Antibody Fv substitutions against a plant RST domain

The target was the RST domain-containing protein from Pentapetalae, possibly just one domain of it.

Target sequence (residues written without a prefix): MPFPTLFSAISREVPPCDMKQVHMHYEQFRAKRLSRGDFVKKLRQIVGDTLLRSTLTELQCKVLFSYQISFLV

Starting Fv (heavy chain H: and light chain L:, each numbered sequentially): VH: EVQLQQSGTVLARPGASVKMSCEASGYDDNDVDIHWVKQRPGQGLEWIGAIDLGDGETSYIQKFKGKAKLTAVTSTTSVYMELSSLTNEDSAVYYCTLQYGGTVTHYWGQGTLVTVSA VL: EIVLTQSPVTLSVTPGDSVSLSCRASRDVSFLLHWFQQTSHESPRLLIKYADVLESGIPSRFSGSGSGTDFTLSINSVETEDFGMYFCQQTQSSLHTFGGGTKLEIK

Backbone model:
Amino acid sequence: MPFPTLFSAISREVPPCDMKQVHMHYEQFRAKRLSRGDFVKKLRQIVGDTLLRSTLTELQCKVLFSYQISFLV
Amino acid sequence: EVQLQQSGTVLARPGASVKMSCEASGYDDNDVDIHWVKQRPGQGLEWIGAIDLGDGETSYIQKFKGKAKLTAVTSTTSVYMELSSLTNEDSAVYYCTLQYGGTVTHYWGQGTLVTVSA
Amino acid sequence: EIVLTQSPVTLSVTPGDSVSLSCRASRDVSFLLHWFQQTSHESPRLLIKYADVLESGIPSRFSGSGSGTDFTLSINSVETEDFGMYFCQQTQSSLHTFGGGTKLEIK
């Protein structure tokens, strides 16, 4: 799951100031000044596990549903 | 260190086509885009479009659809922009930039000057 | 496509003056508005990201503010190396449009 897709999916449910912090930590991760594990930890702290789990499930269901439709066609 | 090296100055006639290159190095995954920006002399920046180096997907601002075409060579770090049906309005410096997905543009090429004259 | 309107087009000042440059978006871009500087013959460089976050290595006399549709770049006590062009860019849309620019010139 690409992180930018996740950020887009959660942005309506997360306050803008919190989303700005998410983007800032992601910039540090891409600059190799923050590990992936530490970034995920900060993401969970800012966004919360409930929203992250529900969003990931929704995104995974969309991918599976699209795959199933393509397979049936 | 990320580096973007662009091809040299182009002199062209109206109606011709030009193809310029941008060679990217020093990045470390496939979640990168190459974006192209036009700047006429003494004027501002115009975003043209982008190409995803991971899957080759392109996007263009409406003004440049049919004017600009972005391609990437499958096994290299080189991206190309072709401008067709050149007019005097296409005379500009064209920059390529590298952007990691979900970040802002941090890396700029040196620019390619295109001059279209009769 | 999101249009960014920068004002003024040209701003003439004396070194030591403090100035503000405006960028207005045609649609809500949240905090996804960034500022670039271009001096002389060089490629643009990033000054401010995400409306108000100073890029590493940029002098603290630069600052940004705003959200949604109205944004401001401020320069406290302009120095001679600050003269040049300033552009805003939005990344809310996948089409990363720029504003038309503001020229900061010596009076």

All structures and binding effects here were computed, not measured, and may be mistaken.

1. The first variant combined L:F31W in CDR-L1 with L:Y50D in CDR-L2. L:F31 lay against target P16, M19, K20 and H23, while L:Y50 covered K20, H23, M24 and E27 and hydrogen-bonded to E27. Predicted binding was greatly reduced, so the starting Fv remained the working design. The variant could not be placed reliably on the target. Aspartate would remove a broad ring and bring negative charge near E27, and tryptophan might crowd its site, but the two effects could not be separated.

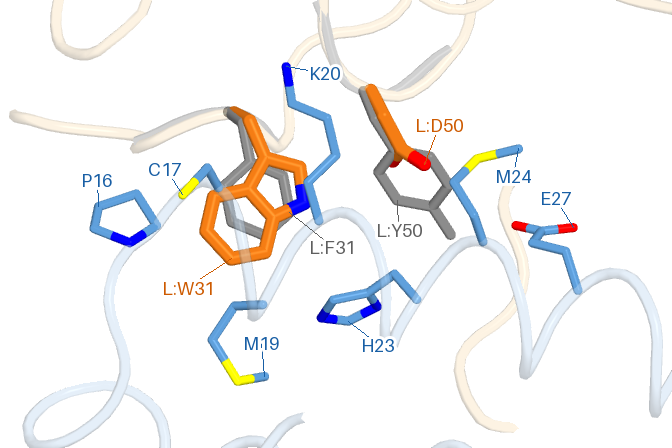
L:F31W and L:Y50D overlaid on the earlier pose near target P16, M19, K20, H23, M24 and E27, with old side chains gray, new ones orange and target residues blue. In every panel, a dashed line is a polar contact in that particular model; the text counts only contacts that most of the models share.

2. H:G101Q and H:T103P both fell in CDR-H3. The glycine only grazed target P4 and Y26, whereas the threonine rested on Y26, E27 and R30. The pair was predicted to be harmful and was dropped. No dependable binding geometry emerged. Proline restricts the backbone and lacks threonine's hydroxyl, either of which could have disturbed the loop, though glutamine may have contributed.

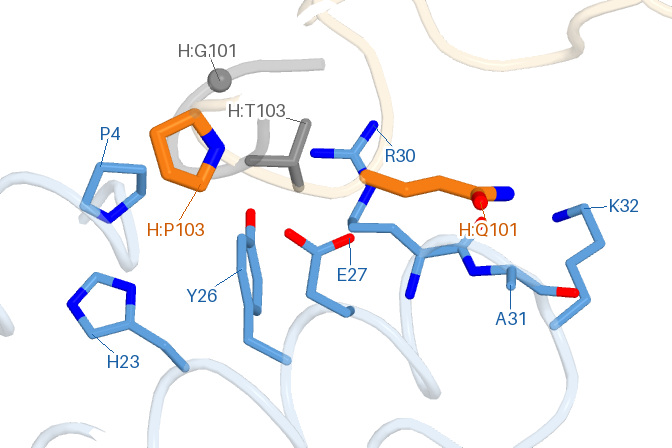
H:G101Q and H:T103P overlaid on the earlier pose near target P4, Y26, E27 and R30.

3. Next, H:G102E replaced a CDR-H3 glycine that brushed target P4, H23 and Y26, and L:Y50R replaced the tyrosine spanning K20, H23, M24 and E27. The result was a large predicted loss, and neither was kept. Its position on the target was uncertain. Arginine could in principle pair with E27, but it would also approach the positive K20 and give up the aromatic face. Glutamate may also have lacked room.

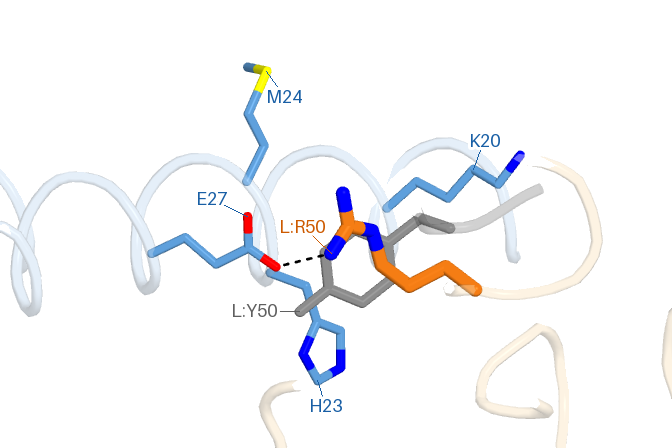
L:Y50R beside target K20, H23, M24 and E27.

4. H:T103I alone changed the threonine seated against target Y26, E27 and R30. This variant was a poorer predicted binder and was set aside. Its contacts could not be assigned with confidence. Both residues are beta-branched, but isoleucine is larger and has no hydroxyl, which suggests that this spot between charged target residues suits something small and polar.

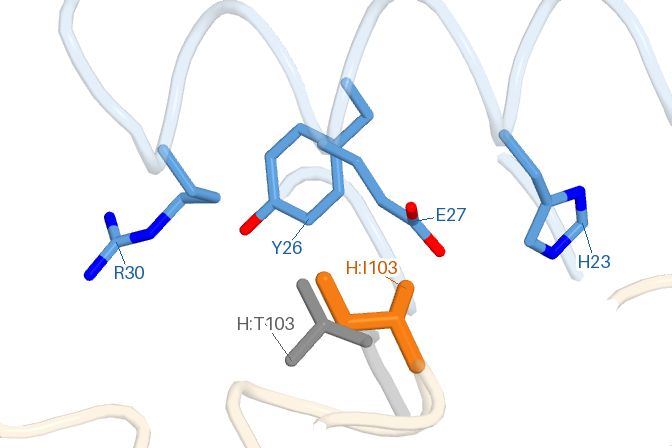
H:T103I beside target H23, Y26, E27 and R30.

5. L:F31E put an acid in place of the ring lying on target P16, M19, K20 and H23. Predicted binding was reduced, and the phenylalanine stayed. The model offered no trustworthy pose. Although K20 was a possible charge partner, proline, methionine and the lysine's hydrocarbon stem form a largely nonpolar surface that a ring probably covers better.

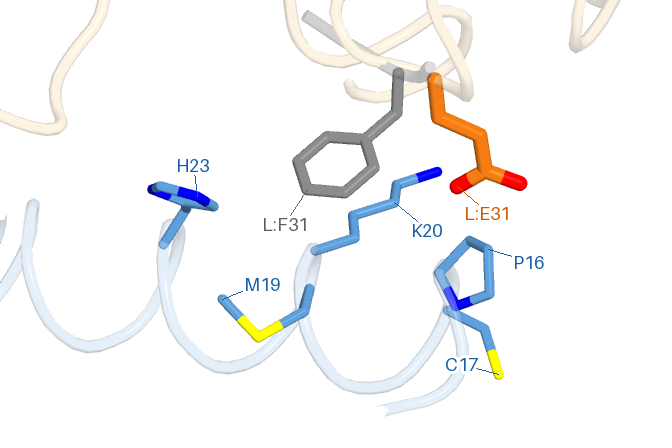
L:F31E beside target P16, M19, K20 and H23.

6. L:Y50R returned, now with H:G102L. The tyrosine had contacted target K20, H23, M24 and E27, and the glycine had lightly touched P4, H23 and Y26. This combination was expected to be a much weaker binder and was discarded. Its placement was unresolved. Similar outcomes with an acidic or a nonpolar residue at H:102 cast suspicion on the shared arginine, but both also added bulk where glycine had none.

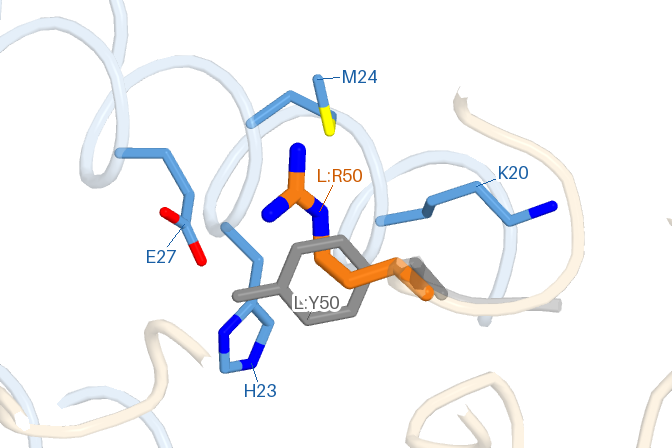
L:Y50R overlaid on the earlier pose near target K20, H23, M24 and E27.

7. L:F31Y added a hydroxyl to the ring over target P16, M19, K20 and H23, while L:Y50H shortened the residue that lay across K20, H23 and M24 and hydrogen-bonded to E27. Together they gave a predicted loss, leaving the working design as it was. No clear pose was obtained. Keeping both positions aromatic was not enough, perhaps because histidine lacked the reach or the added hydroxyl fitted poorly.

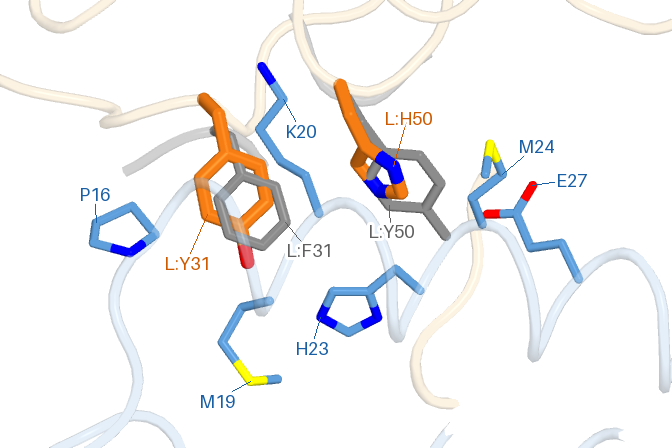
L:F31Y and L:Y50H among target P16, M19, K20, H23, M24 and E27.

8. H:Y100T shrank a CDR-H3 residue that leaned on target R30, and L:D52S removed a CDR-L2 salt bridge to K20. The variant was a poorer predicted binder and went no further. New contacts were too uncertain to describe. Threonine offers arginine little surface and serine cannot balance lysine's charge, so either could explain the result.

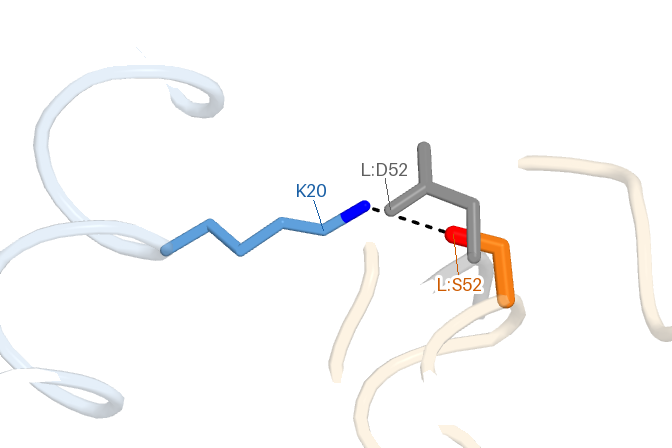
L:D52S beside target K20.

9. L:F31Y was then paired with L:D52M, altering the ring on target P16, M19, K20 and H23 and the aspartate paired with K20. These substitutions were predicted to be harmful and were not retained. The complex was again poorly defined. Like serine, methionine gave up the salt bridge, which was consistent with a preference for an acid here, although L:D52 was never changed alone.

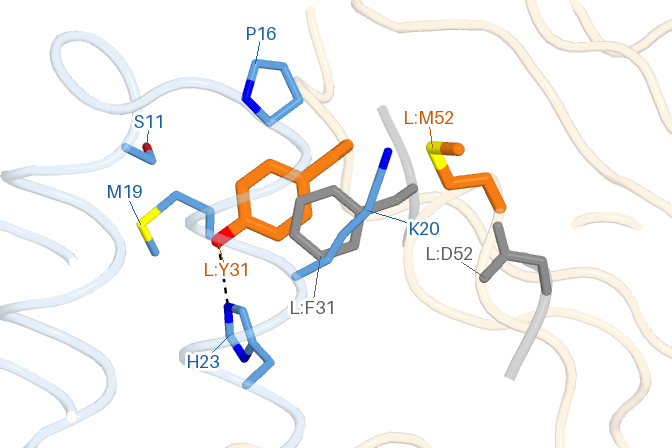
L:F31Y and L:D52M near target P16, M19, K20 and H23.

10. H:V104K changed a CDR-H3 residue whose backbone hydrogen-bonded to target E27, and L:K49Q changed a framework lysine resting on M24. Predicted binding was sharply reduced, so both were rejected. The variant had no convincing pose. Moving a positive charge from the light chain to the heavy chain may have disrupted the arrangement around E27, but neither substitution could be singled out.

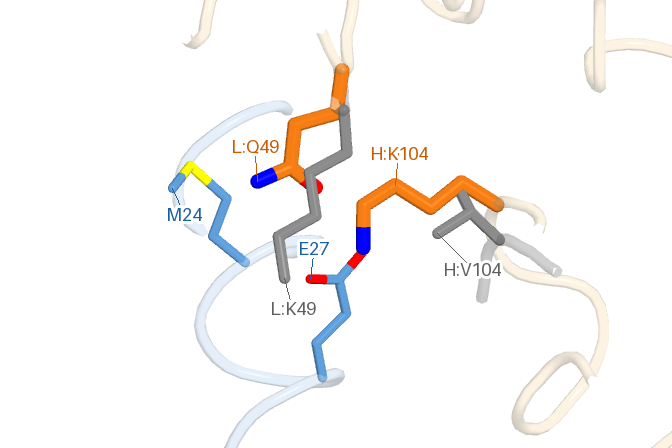
H:V104K and L:K49Q near target M24 and E27.

11. Two CDR-H3 substitutions followed: H:G101I at the glycine skimming target P4 and Y26, and H:H106Q at a histidine hydrogen-bonded to E27. Predicted binding was essentially unchanged, and the working design stood. Isoleucine settled against P4, while glutamine made no lasting target contact. A new nonpolar contact may have offset the lost hydrogen bond, or both may have mattered little.

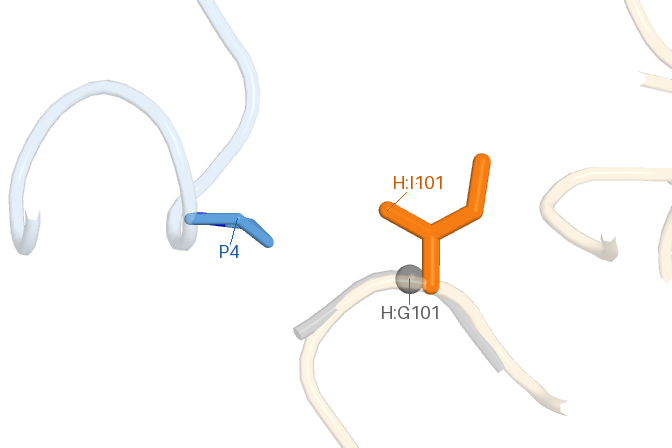
H:G101I beside target P4.

12. H:N30F replaced a CDR-H1 asparagine with no consistent target contact, and H:V104T replaced the valine whose backbone bonded to target E27. Predicted binding was improved, and this became the working design. Phenylalanine lay against R30 and made a backbone hydrogen bond to it, while threonine preserved the backbone bond to E27. The added R30 contact could have helped, as could a valine-sized polar residue beside the glutamate.

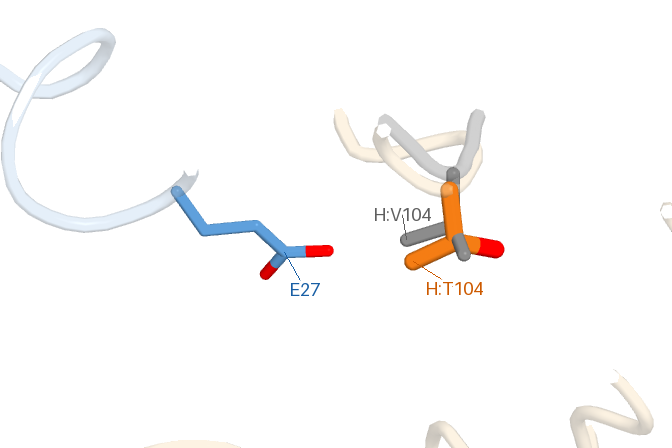
H:V104T beside target E27.

13. H:D31A removed a CDR-H1 aspartate that had originally formed a salt bridge with target R30 but now lay against P4. It came with H:T105I, at a CDR-H3 position lacking any steady contact. The pair was predicted to be helpful and was carried forward. Alanine only brushed R30, and isoleucine only grazed target E27 and A31. Such light contacts did not explain the gain.

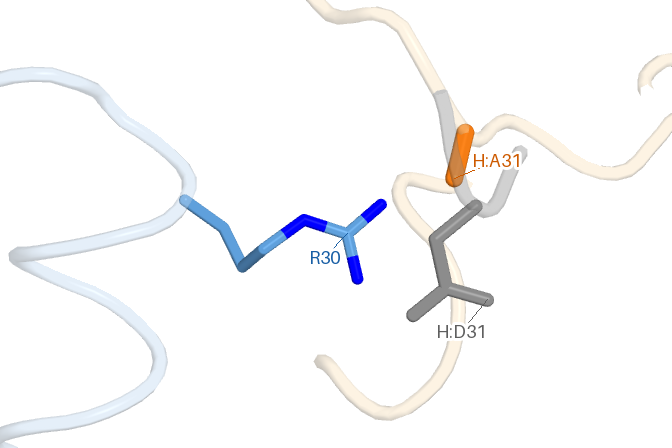
H:D31A beside target R30, with the earlier binder superimposed on the variant's pose.

14. H:G101W and H:G102L enlarged both adjacent CDR-H3 glycines. The first had lightly touched target Y26 and R30, and the second P4, H23 and Y26. A large predicted loss followed, and the glycines stayed. No reliable pose was found. Since isoleucine had been tolerated at H:101, crowding at H:102 was a plausible cause, though tryptophan may also have been too big.

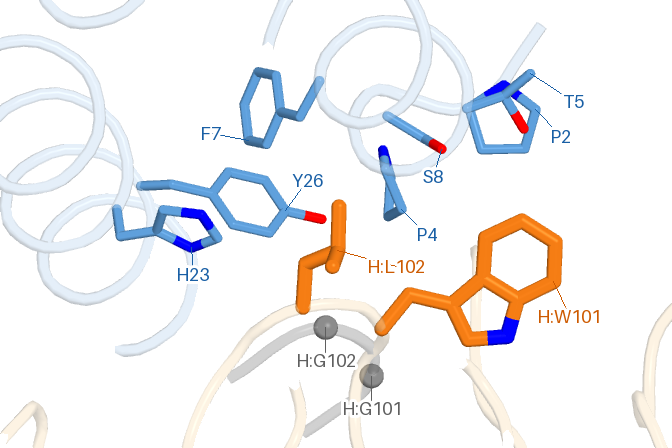
H:G101W and H:G102L near target P4, H23 and Y26.

15. L:K49N altered only the framework lysine, which in the working design both lay on target M24 and formed a salt bridge with E27. The variant was expected to be a far weaker binder and was dropped. It could not be positioned with confidence. Asparagine is short and neutral, so it probably served neither role. The earlier glutamine variant also lacked this charge, supporting the same reading.

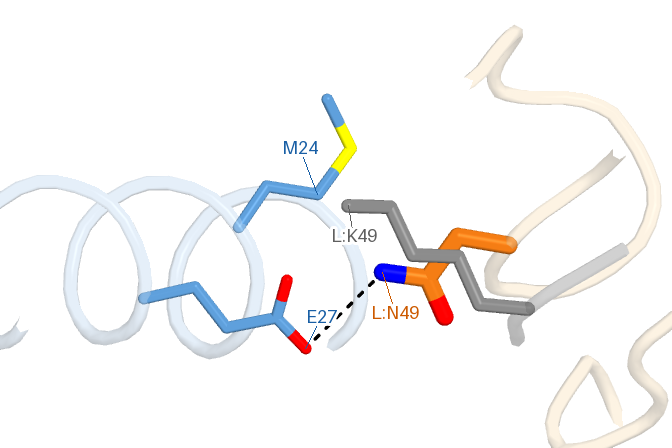
L:K49N beside target M24 and E27.

16. H:A31D restored the aspartate where alanine just reached target R30, and H:G101I replaced the glycine brushing Y26 and R30. The combination was predicted to be harmless but no better, so it was not adopted. Aspartate lay against R30 with a salt bridge and a backbone hydrogen bond, and isoleucine added another backbone bond to R30. These contacts brought no net predicted benefit, possibly because burying polar groups has its own cost.

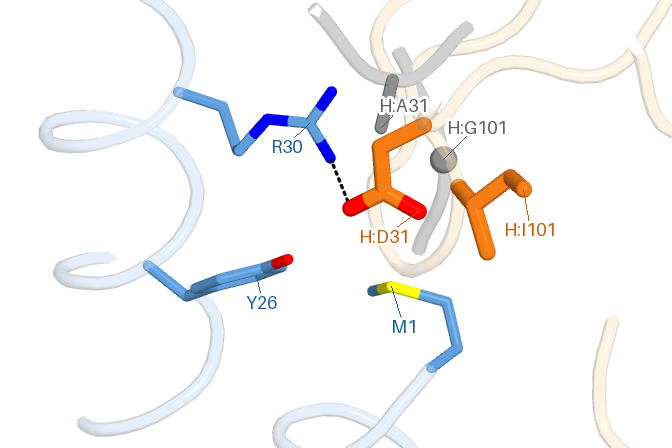
H:A31D and H:G101I near target M1, Y26 and R30.

17. H:F30E replaced the phenylalanine introduced earlier, which by then had no persistent target contact. This variant was a better predicted binder and became the working design. Glutamate formed a salt bridge with target R36 and a backbone hydrogen bond to R30. An acid probably suited this arginine-bearing patch better than an unengaged ring, and here the gain belonged to a single substitution.

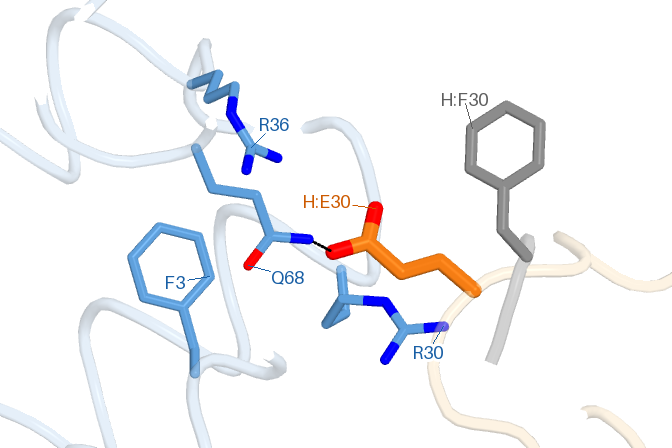
H:F30E near target R30 and R36, with the earlier binder superimposed on the variant's pose.

The best design overall came from variant 17 and differed from the start by H:N30E, H:D31A, H:V104T and H:T105I. Its predicted binding was greatly improved over the starting Fv, although the modelled interface was only moderately confident.

Final Fv: VH: EVQLQQSGTVLARPGASVKMSCEASGYDDEAVDIHWVKQRPGQGLEWIGAIDLGDGETSYIQKFKGKAKLTAVTSTTSVYMELSSLTNEDSAVYYCTLQYGGTTIHYWGQGTLVTVSA VL: EIVLTQSPVTLSVTPGDSVSLSCRASRDVSFLLHWFQQTSHESPRLLIKYADVLESGIPSRFSGSGSGTDFTLSINSVETEDFGMYFCQQTQSSLHTFGGGTKLEIK

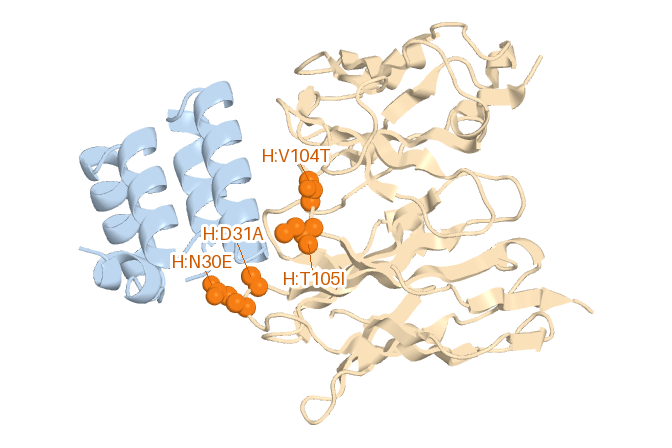
The final complex, with the target pale blue, the binder pale orange and the side chains that differ from the start as orange spheres.

For this target, the predictions favored an aromatic light-chain surface supported by matching charges. L:F31 covered P16, M19, K20 and H23, and L:Y50 spanned K20, H23, M24 and E27. L:K49 supplied a long, positive side chain for M24 and E27, L:D52 an acid for K20, and L:V53 a nonpolar contact with M24. The evidence was most direct for L:F31 and L:K49, which were each changed alone.

On the heavy chain, the predictions favored acids facing the target's basic patch, with H:D28 pairing with R30 and K32, and H:E30 with R36. In CDR-H3, they favored the ring of H:Y100 on R30, glycine at H:102 with its backbone bonded to target H23, and the small, polar H:T103 against Y26, E27 and R30. In the final model, H:T104 hydrogen-bonded to E27 and H:I105 lay on E27 and R30, though neither was tested alone.

The predictions argued against an acid at L:31, losing the lysine at L:49 and isoleucine at H:103. Less directly, from paired substitutions, they argued against replacing L:Y50, neutralizing L:D52 or adding bulk at H:102.